A lone cysteine sat in a helix of the target, amid a greasy patch rich in methionine and edged with glutamates, a lysine and a tyrosine. The target was MobC, a putative mobilization protein from Erwinia, and an 81-residue minibinder laid two helices across that patch.

Target sequence: MAAQKFFTQDQIEAARQKLATMPDQSKNRISSDEMLEALKSEILAMATQKGYSVKEIKECMDAMEMNVSERAISTVVRGGKGSTSRRKPGTKKKNEVGQ

Starting binder: HNSDEERDREREERRRQIRAIARGIGPYLIASYQEMQRELRETEDEEERRAIKQTFQNIAESLLEFLFRAFRDLEKEEQNN

Predicted complex (target, then binder):
């Protein structure tokens, strides 16, 4: 395990400056749920290998203004383990999201 | 004067810095993800596609680990009240 890499203030400042030079991202219509899925492997690794809780993950996601629910995060963590191949429709997701 | 009050002020400033960094990291990750998807649309070679995905995954892993650790370090400092 070789990737012990803490960002310095310089790396963080570089990320902030890159953001400041980017356009307003009006084409950025990616939902928070899609970003959660895109980060699924990293979130799963944080939860399973480094012991971060769903609440800790949500706090981090909220700080990034990716307002995902704890439920969505929990689903990614459980689904990524692949241990629950049986999905009961007990949680009826009626489409109140309106998409 | 009082070291407790100075500690609280330093902790609050650090929390503000970490939150400001996180507000920049979020849009940066979104932009990186969109760039990855754009590159994948133009790339058919499986090895190259895998490298494109790995690049995004490396970026995301590094930034998320930094944020998670930074928030956890703040909580440890609050316990040392």
């Amino acid at each position: 395990m070789a990737a012990q890499k803490f960002f310095t203030q310089d790396q963080i400042e570089a990320a902030r400056q890159k953001l400041a030079t980017m356009p307003d991202q009006s084409k950025n219509r990616i939902s928070s749920d899609e970003m959660l899925e895109a980060l699924k492997s990293e979130i799963l690794a944080m939860a399973t290998q480094k012991g971060y809780s769903v609440k800790e993950i949500k706090e981090c996601m909220d700080a990034m203004e990716m307002n995902v629910s704890e439920r969505a995060i929990s689903t990614v963590v459980r689904g990524g383990k692949g241990s629950t191949s049986r999905r009961k429709p007990g949680t009826k997701k009626k489409n109140e999201v309106g998409q | 004067h009082n070291s407790d009050e100075e500690r609280d002020r330093e902790r609050e400033e650090r929390r503000r810095q970490i939150r400001a960094i996180a507000r920049g990291i979020g849009p940066y990750l979104i932009a990186s993800y969109q760039e990855m998807q754009r590159e994948l649309r133009e790339t058919e070679d499986e090895e190259e596609r895998r490298a494109i995905k790995q690049t995004f995954q490396n970026i995301a892993e590094s930034l998320l680990e930094f944020l998670f650790r930074a928030f956890r370090d703040l909580e440890k400092e609050e316990q040392n009240n």

Every structure and binding outcome here was computed from models, and none was measured. Each mutant was built on the best design so far, the incumbent, and all swaps were in the binder.

## Mutant 1: L29W, Q34Y, S62F

The run began with L29W, Q34Y and S62F. Predicted call: greatly reduced binding. On the binder's first helix, L29 had rested against target L39 and M66, and Q34 against the target loop at N28 and I30. Binder S62 had no steady partner. The added rings may have been too bulky, but the mutant could not be placed reliably. The starting design stayed.

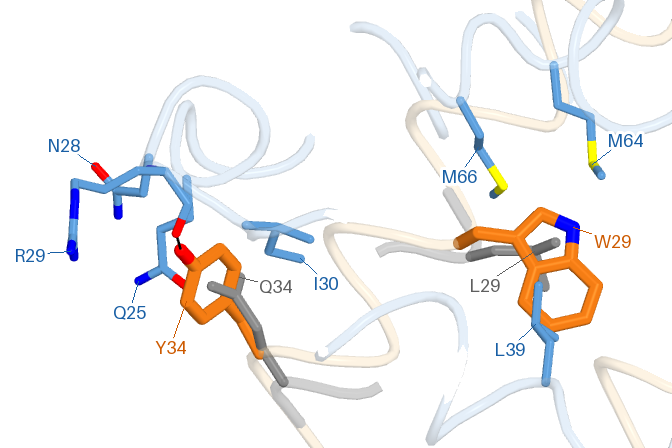
L29W and Q34Y near target N28, I30, L39 and M66, with old side chains in gray, new ones in orange and target residues in blue. Dashes in these pictures mark polar contacts in a single prediction; the discussion ignores those that don't recur across predictions.

## Mutant 2: F56Q, Q57R, F66R

The binder carrying F56Q, Q57R and F66R was predicted to fall far short of the incumbent. On its second helix, F56 had covered target A38 and L39, Q57 had met target E42, and F66 had grazed target F7 and I12. No dependable pose emerged. Trading phenylalanines for polar side chains plausibly gave up useful hydrophobic surface.

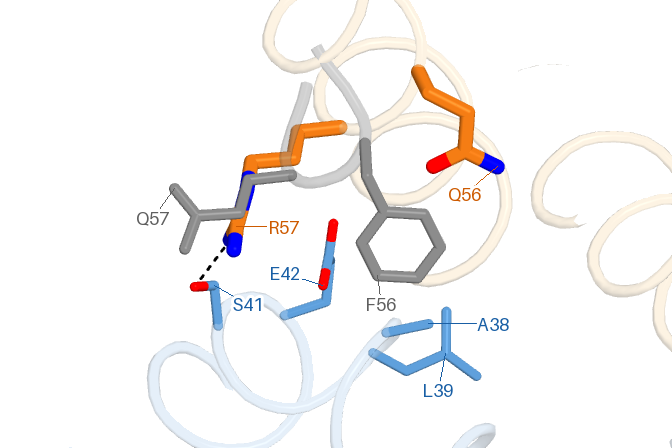
Q57R and F56Q beside target A38, L39 and E42.

## Mutant 3: A22G, F68I, A70Q

A22G, F68I and A70Q — predicted call: better. Binder I68 kept the phenylalanine's target partners, M46, Y52, I57 and the cysteine, C60, and added E56. Binder G22 only brushed target A63 and M64, where alanine had packed, and position 70 remained without a steady contact. Nearby, binder R72 gained a hydrogen bond to the backbone of target G51.

The smaller isoleucine may have let the helix settle more comfortably, though no swap was tested alone. All three were carried forward.

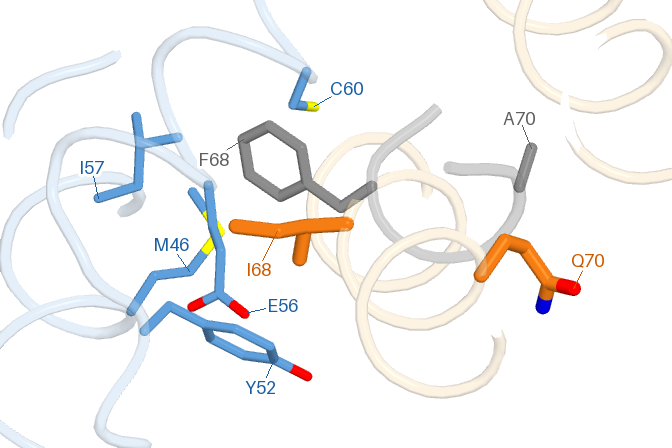
F68I and A70Q with target M46, Y52, E56, I57 and C60.

## Mutant 4: L67K, I68L, R72L

Next came L67K, I68L and R72L. Predicted call: much weaker binding. Binder L67 had lain on target C60 and M64, next to binder I68, while R72 had formed a salt bridge with target E56. The mutant found no convincing placement and was dropped. Burying a lysine is costly, and leucine cannot make a salt bridge, so either could have contributed.

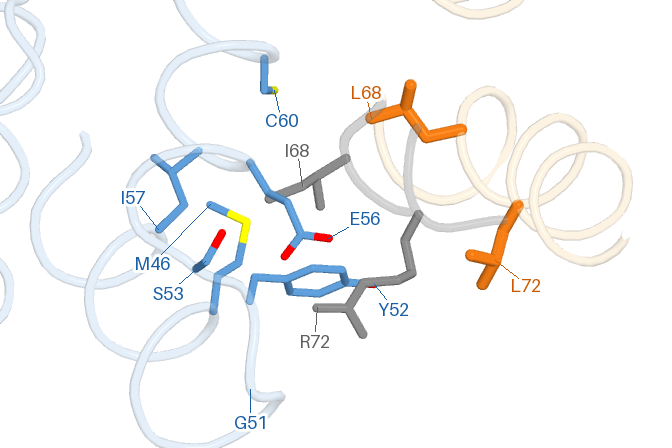
I68L and R72L laid onto the earlier pose, near target Y52, E56 and C60.

## Mutant 5: Q34N, L67W, R72Y

With Q34N, L67W and R72Y, the binder was predicted to underperform the incumbent badly. The swaps shortened the side chain facing target I30, enlarged the one on target C60 and M64, and removed the charge paired with target E56. Tryptophan may have been too large for the leucine's place, but without a trustworthy pose that remained a guess.

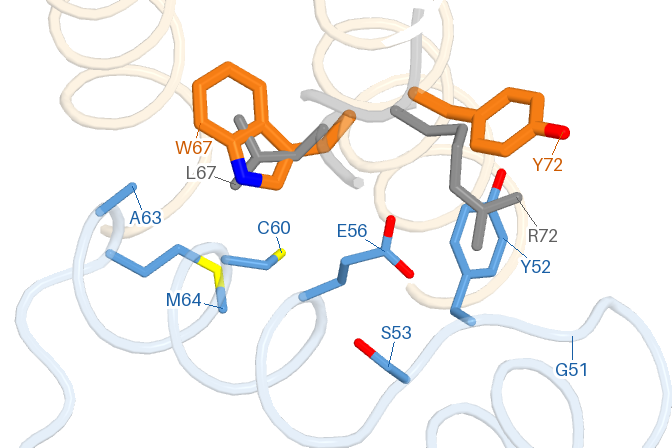
L67W and R72Y laid onto the earlier pose, near target E56, C60 and M64.

## Mutant 6: G22L, I30M

G22L and I30M — predicted call: far worse. Binder G22 had skimmed target A63 and M64, and binder I30 had leaned on target K27 and M35. The new arrangement was uncertain. Since alanine and glycine had both fitted at position 22, leucine perhaps needed too much room, although the flexible methionine could also have been responsible.

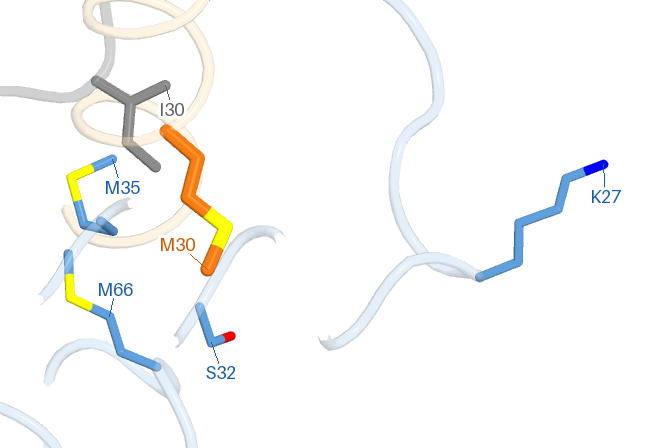
I30M among target K27, S32, M35 and M66.

## Mutant 7: L64A, F71Y, R72K

This mutant combined L64A, F71Y and R72K. Predicted call: sharply reduced binding. Binder L64 had reached target L39, M46 and M64, and binder F71 had lain across target E59, C60 and A63. No reliable complex was found. Alanine probably left a hollow, while lysine kept arginine's charge near target E56 but lacked its broad hydrogen-bonding group.

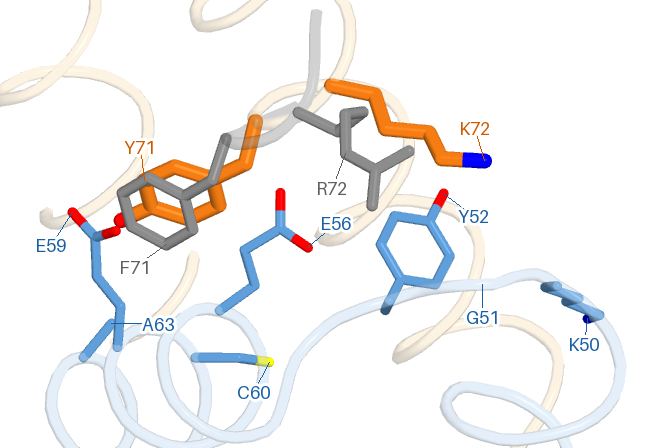
R72K and F71Y laid onto the earlier pose, near target Y52, E56, E59 and A63.

## Mutant 8: E65W, I68H

The binder bearing E65W and I68H trailed the incumbent in predicted binding. Binder W65 still touched target K50 but lost the salt bridge that glutamate had made. Binder H68 kept most of isoleucine's neighbours, losing target E56. The missing charge pair and a polar ring against target M46, I57 and C60 were both plausible costs.

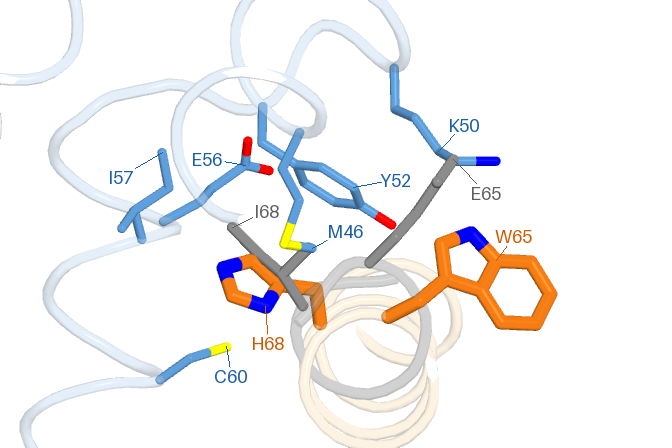
I68H and E65W with target M46, K50, Y52 and C60.

## Mutant 9: Q57S, L64M, E75K

Q57S, L64M and E75K — predicted call: better. Binder S57 hydrogen-bonded to target E42, which glutamine had hardly touched. The new methionine kept leucine's contacts with target L39, M46 and M64 and extended to C60. Binder E75 had sat near the like charge of target E56, whereas K75 formed a salt bridge with target E59.

Elsewhere, binder E61 paired with target K50, and binder E65 gained a hydrogen bond to target Y52. Fuller packing and better-matched charges may both have helped. This became the incumbent.

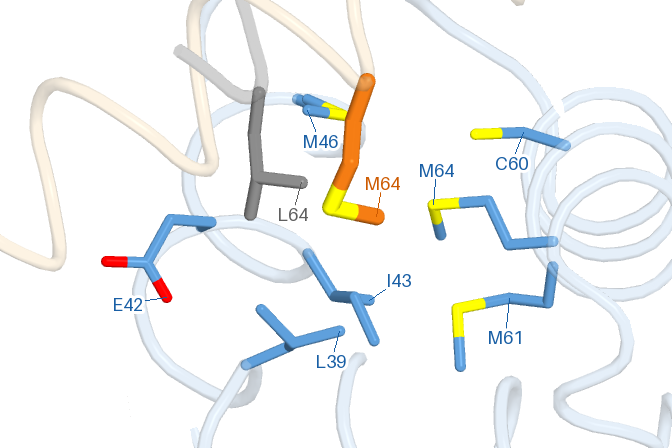
L64M among target L39, M46, C60 and M64.

## Mutant 10: A31I, F56L, A60L

A31I, F56L and A60L were tried together. Predicted call: greatly reduced binding. Binder L56 lost the hold that phenylalanine had on target L39. Meanwhile, binder L60 reached target L39 as well as E42, and binder I31 met target M22. The added contacts did not rescue the design, perhaps because the ring mattered more or because leucine crowded position 60.

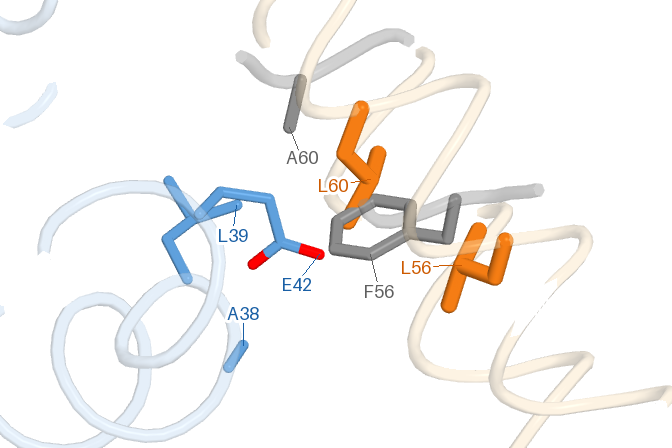
A60L and F56L facing target A38, L39 and E42.

## Mutant 11: Q37E, E65M, K75G

Carrying Q37E, E65M and K75G, the binder was predicted to underperform the incumbent. Binder E37 put a negative charge near target E34. Binder M65 stayed against target K50 but gave up the salt bridge and the hydrogen bond to target Y52, and G75 lost the pairing with target E59. Each swap worsened the charge match, a likely explanation.

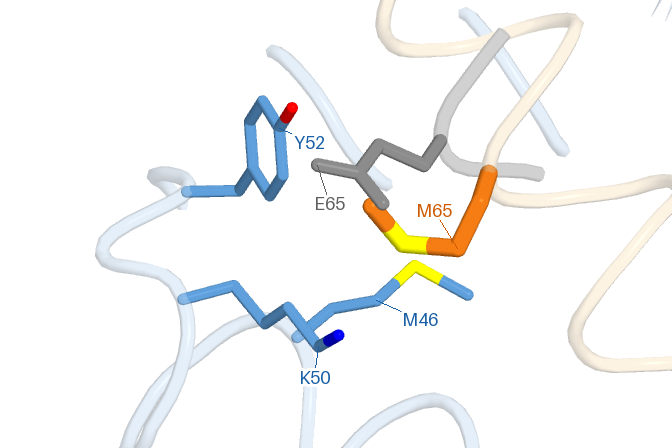
E65M beside target M46, K50 and Y52.

## Mutant 12: A31G, E35D

A31G and E35D — predicted call: no real difference. Neither of these first-helix positions held a steady contact with the target before or after, which probably explained the tolerance. The incumbent stayed.

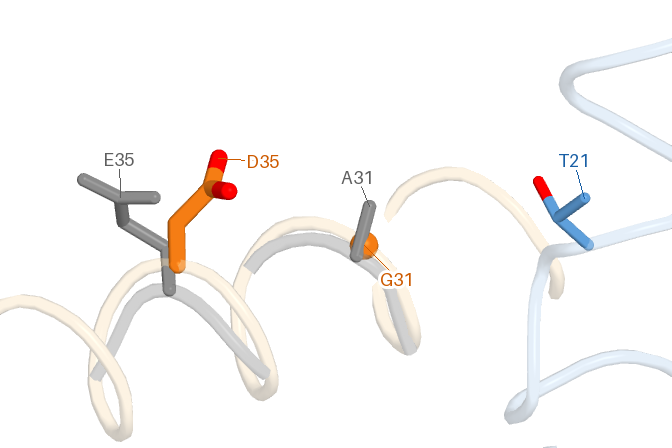
A31G and E35D with target T21.

## Mutant 13: Q34E, I68V, F71H

Next were Q34E, I68V and F71H. Predicted call: much weaker binding. Binder E34 lost glutamine's hydrogen bond to the backbone of target N28. The shorter V68 touched target M46 but no longer reached E56 or I57, and H71 only grazed target E59 and A63. Thinner hydrophobic cover along that target helix may have been the larger problem.

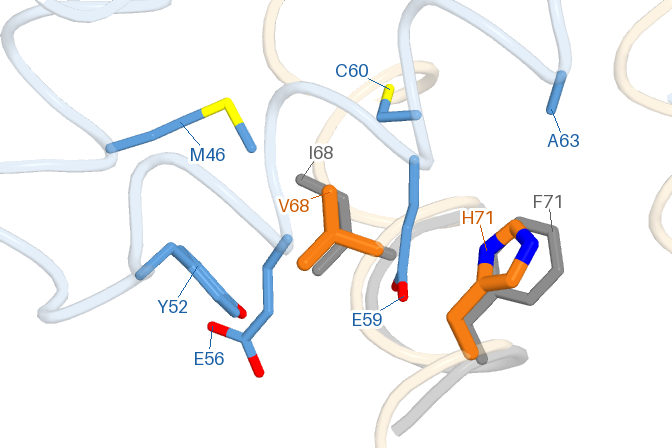
I68V and F71H near target Y52, E59, C60 and A63, with the old binder laid onto the new pose.

## Mutant 14: L29I, I68K, F71Y

The binder with L29I, I68K and F71Y fell far behind the incumbent in predicted binding. Binder L29 had touched target M64, I68 had nestled against target Y52, E56, I57 and C60, and F71 had covered target E59 and A63. The mutant's position was unresolved. Lysine in a largely nonpolar spot was one suspect, but F71Y had also featured in an earlier heavy loss.

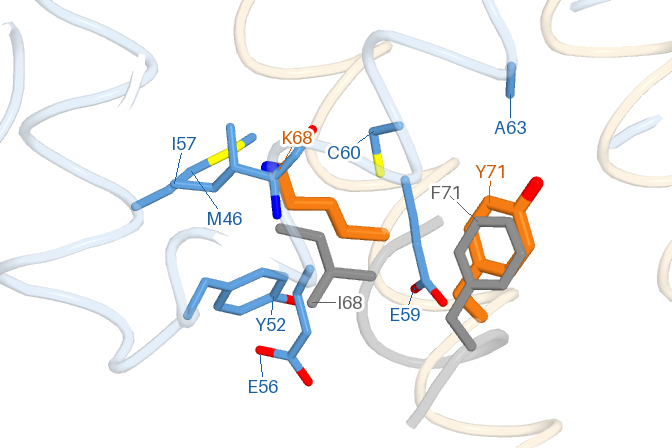
I68K and F71Y with target Y52, I57, C60 and A63.

## Mutant 15: R23K, Q34S, L67S

R23K, Q34S and L67S — predicted call: far worse. Binder K23 preserved a backbone hydrogen bond with target A63 and added a salt bridge to target E65. However, S34 lost the bond to target N28, and S67 barely reached target C60, where leucine had covered both C60 and M64. The small, polar serines probably surrendered more than the lysine gained.

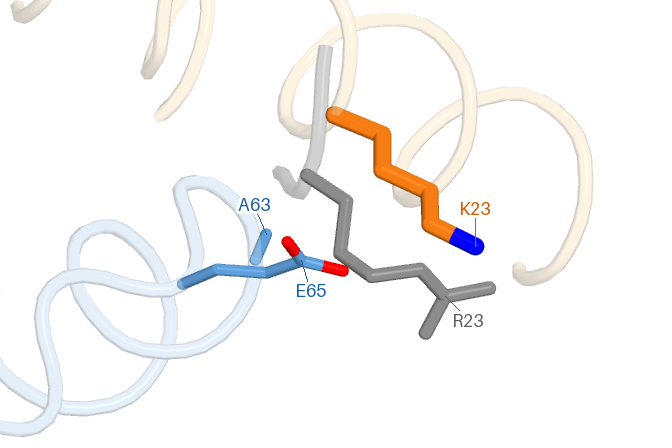
R23K beside target A63 and E65.

## Mutant 16: G24Q, P27Q

This mutant paired G24Q with P27Q. Predicted call: binding essentially unchanged. Glutamine generally suits a helix better than glycine or proline, but neither position engaged the target steadily in either version. Binder L29 slipped off target M64 at no evident cost. The swaps were not kept.

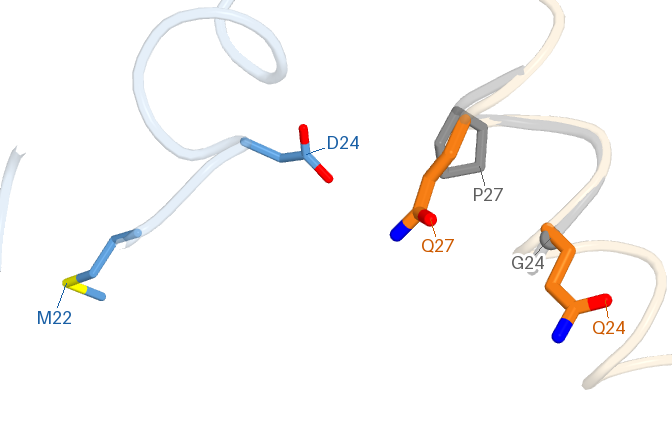
P27Q and G24Q with target M22 and D24.

## Mutant 17: P27K, L29F, R69H

With P27K, L29F and R69H, the binder was predicted to bind less well than the incumbent. Binder F29 exchanged target M64 for M35, L39 and M66, while binder I30 lost target M66. Binder H69 touched target F6 and hydrogen-bonded to target Y52, and K27 found no partner. These mostly richer contacts did not explain the decline.

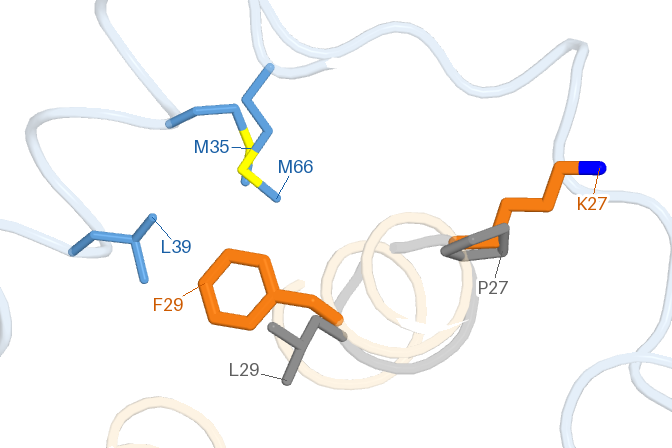
L29F and P27K with target M35, L39 and M66, the old binder laid onto the new pose.

## Mutant 18: I25M, P27Q

I25M and P27Q — predicted call: about the same. Binder M25 sat more loosely on target M64 than isoleucine had, and Q27 just brushed target L19. Binder L29 picked up target L39 and M66, while binder I30 let go of target M35. Gains and losses apparently cancelled, and the incumbent remained.

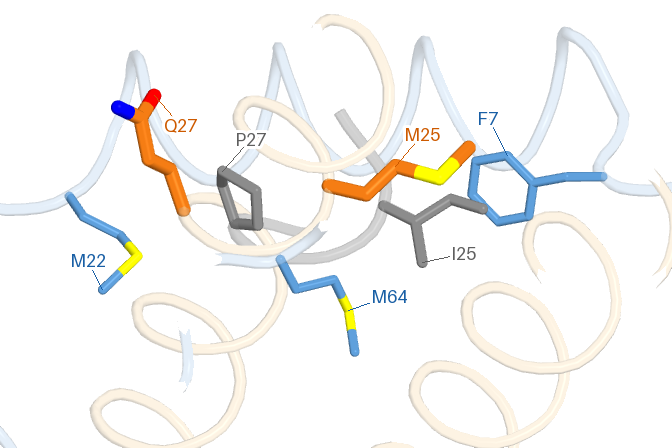
I25M and P27Q with target F7, M22 and M64.

## Mutant 19: A31F, E61I

A31F and E61I were tried together. Predicted call: enhanced binding. Binder I61 gave up glutamate's salt bridge with target K50 and instead packed against target E42, M46 and K50. Binder F31 made no steady contact, and Y33 lost target E34.

Charged side chains have nonpolar stems, which together with target M46 may have offered isoleucine a good seat. The contacts pointed to position 61, though the swaps were never separated. Both were kept.

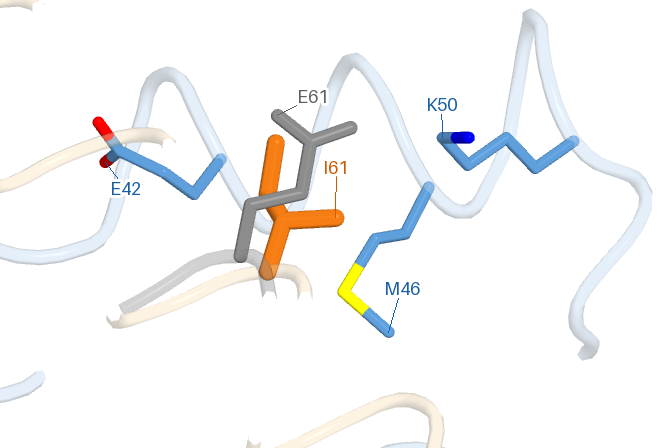
E61I against target E42, M46 and K50.

## What the predictions favored

Mutant 19 was the best design overall, predicted to bind far better than the start. It carried A22G, A31F, Q57S, E61I, L64M, F68I, A70Q and E75K.

Final binder: HNSDEERDREREERRRQIRAIGRGIGPYLIFSYQEMQRELRETEDEEERRAIKQTFSNIAISLMEFLIRQFRDLKKEEQNN

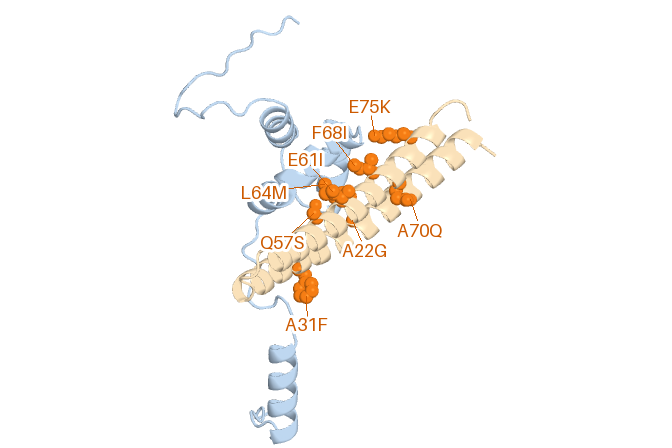
The final complex, with the target in pale blue, the binder in pale orange and side chains that differ from the start as orange spheres.

Because swaps always came in groups, the preferences at single positions were inferences. The predictions favored a hydrophobic stripe on the binder's second helix, with I61, M64, L67 and I68 covering the target around L39, M46, C60 and M64, and phenylalanines at binder 56 and 71 flanking it. On the first helix, binder I25, L29, I30 and Y33 added nonpolar packing, Q34 met the target loop, and position 22 stayed small.

Around that core, they favored complementary polar partners: binder S57 for target E42, binder E65 for target K50 and Y52, and binder R72 and K75 for target E56 and E59. Binder positions 24 and 35, with no steady contacts, tolerated the swaps tried.

The predictions disfavored mutants that put polar or charged side chains at binder 56, 67 or 68, cut back 64, added bulk at 22, 29, 60 or 67, replaced F71, or removed the charges at 65, 72 and 75.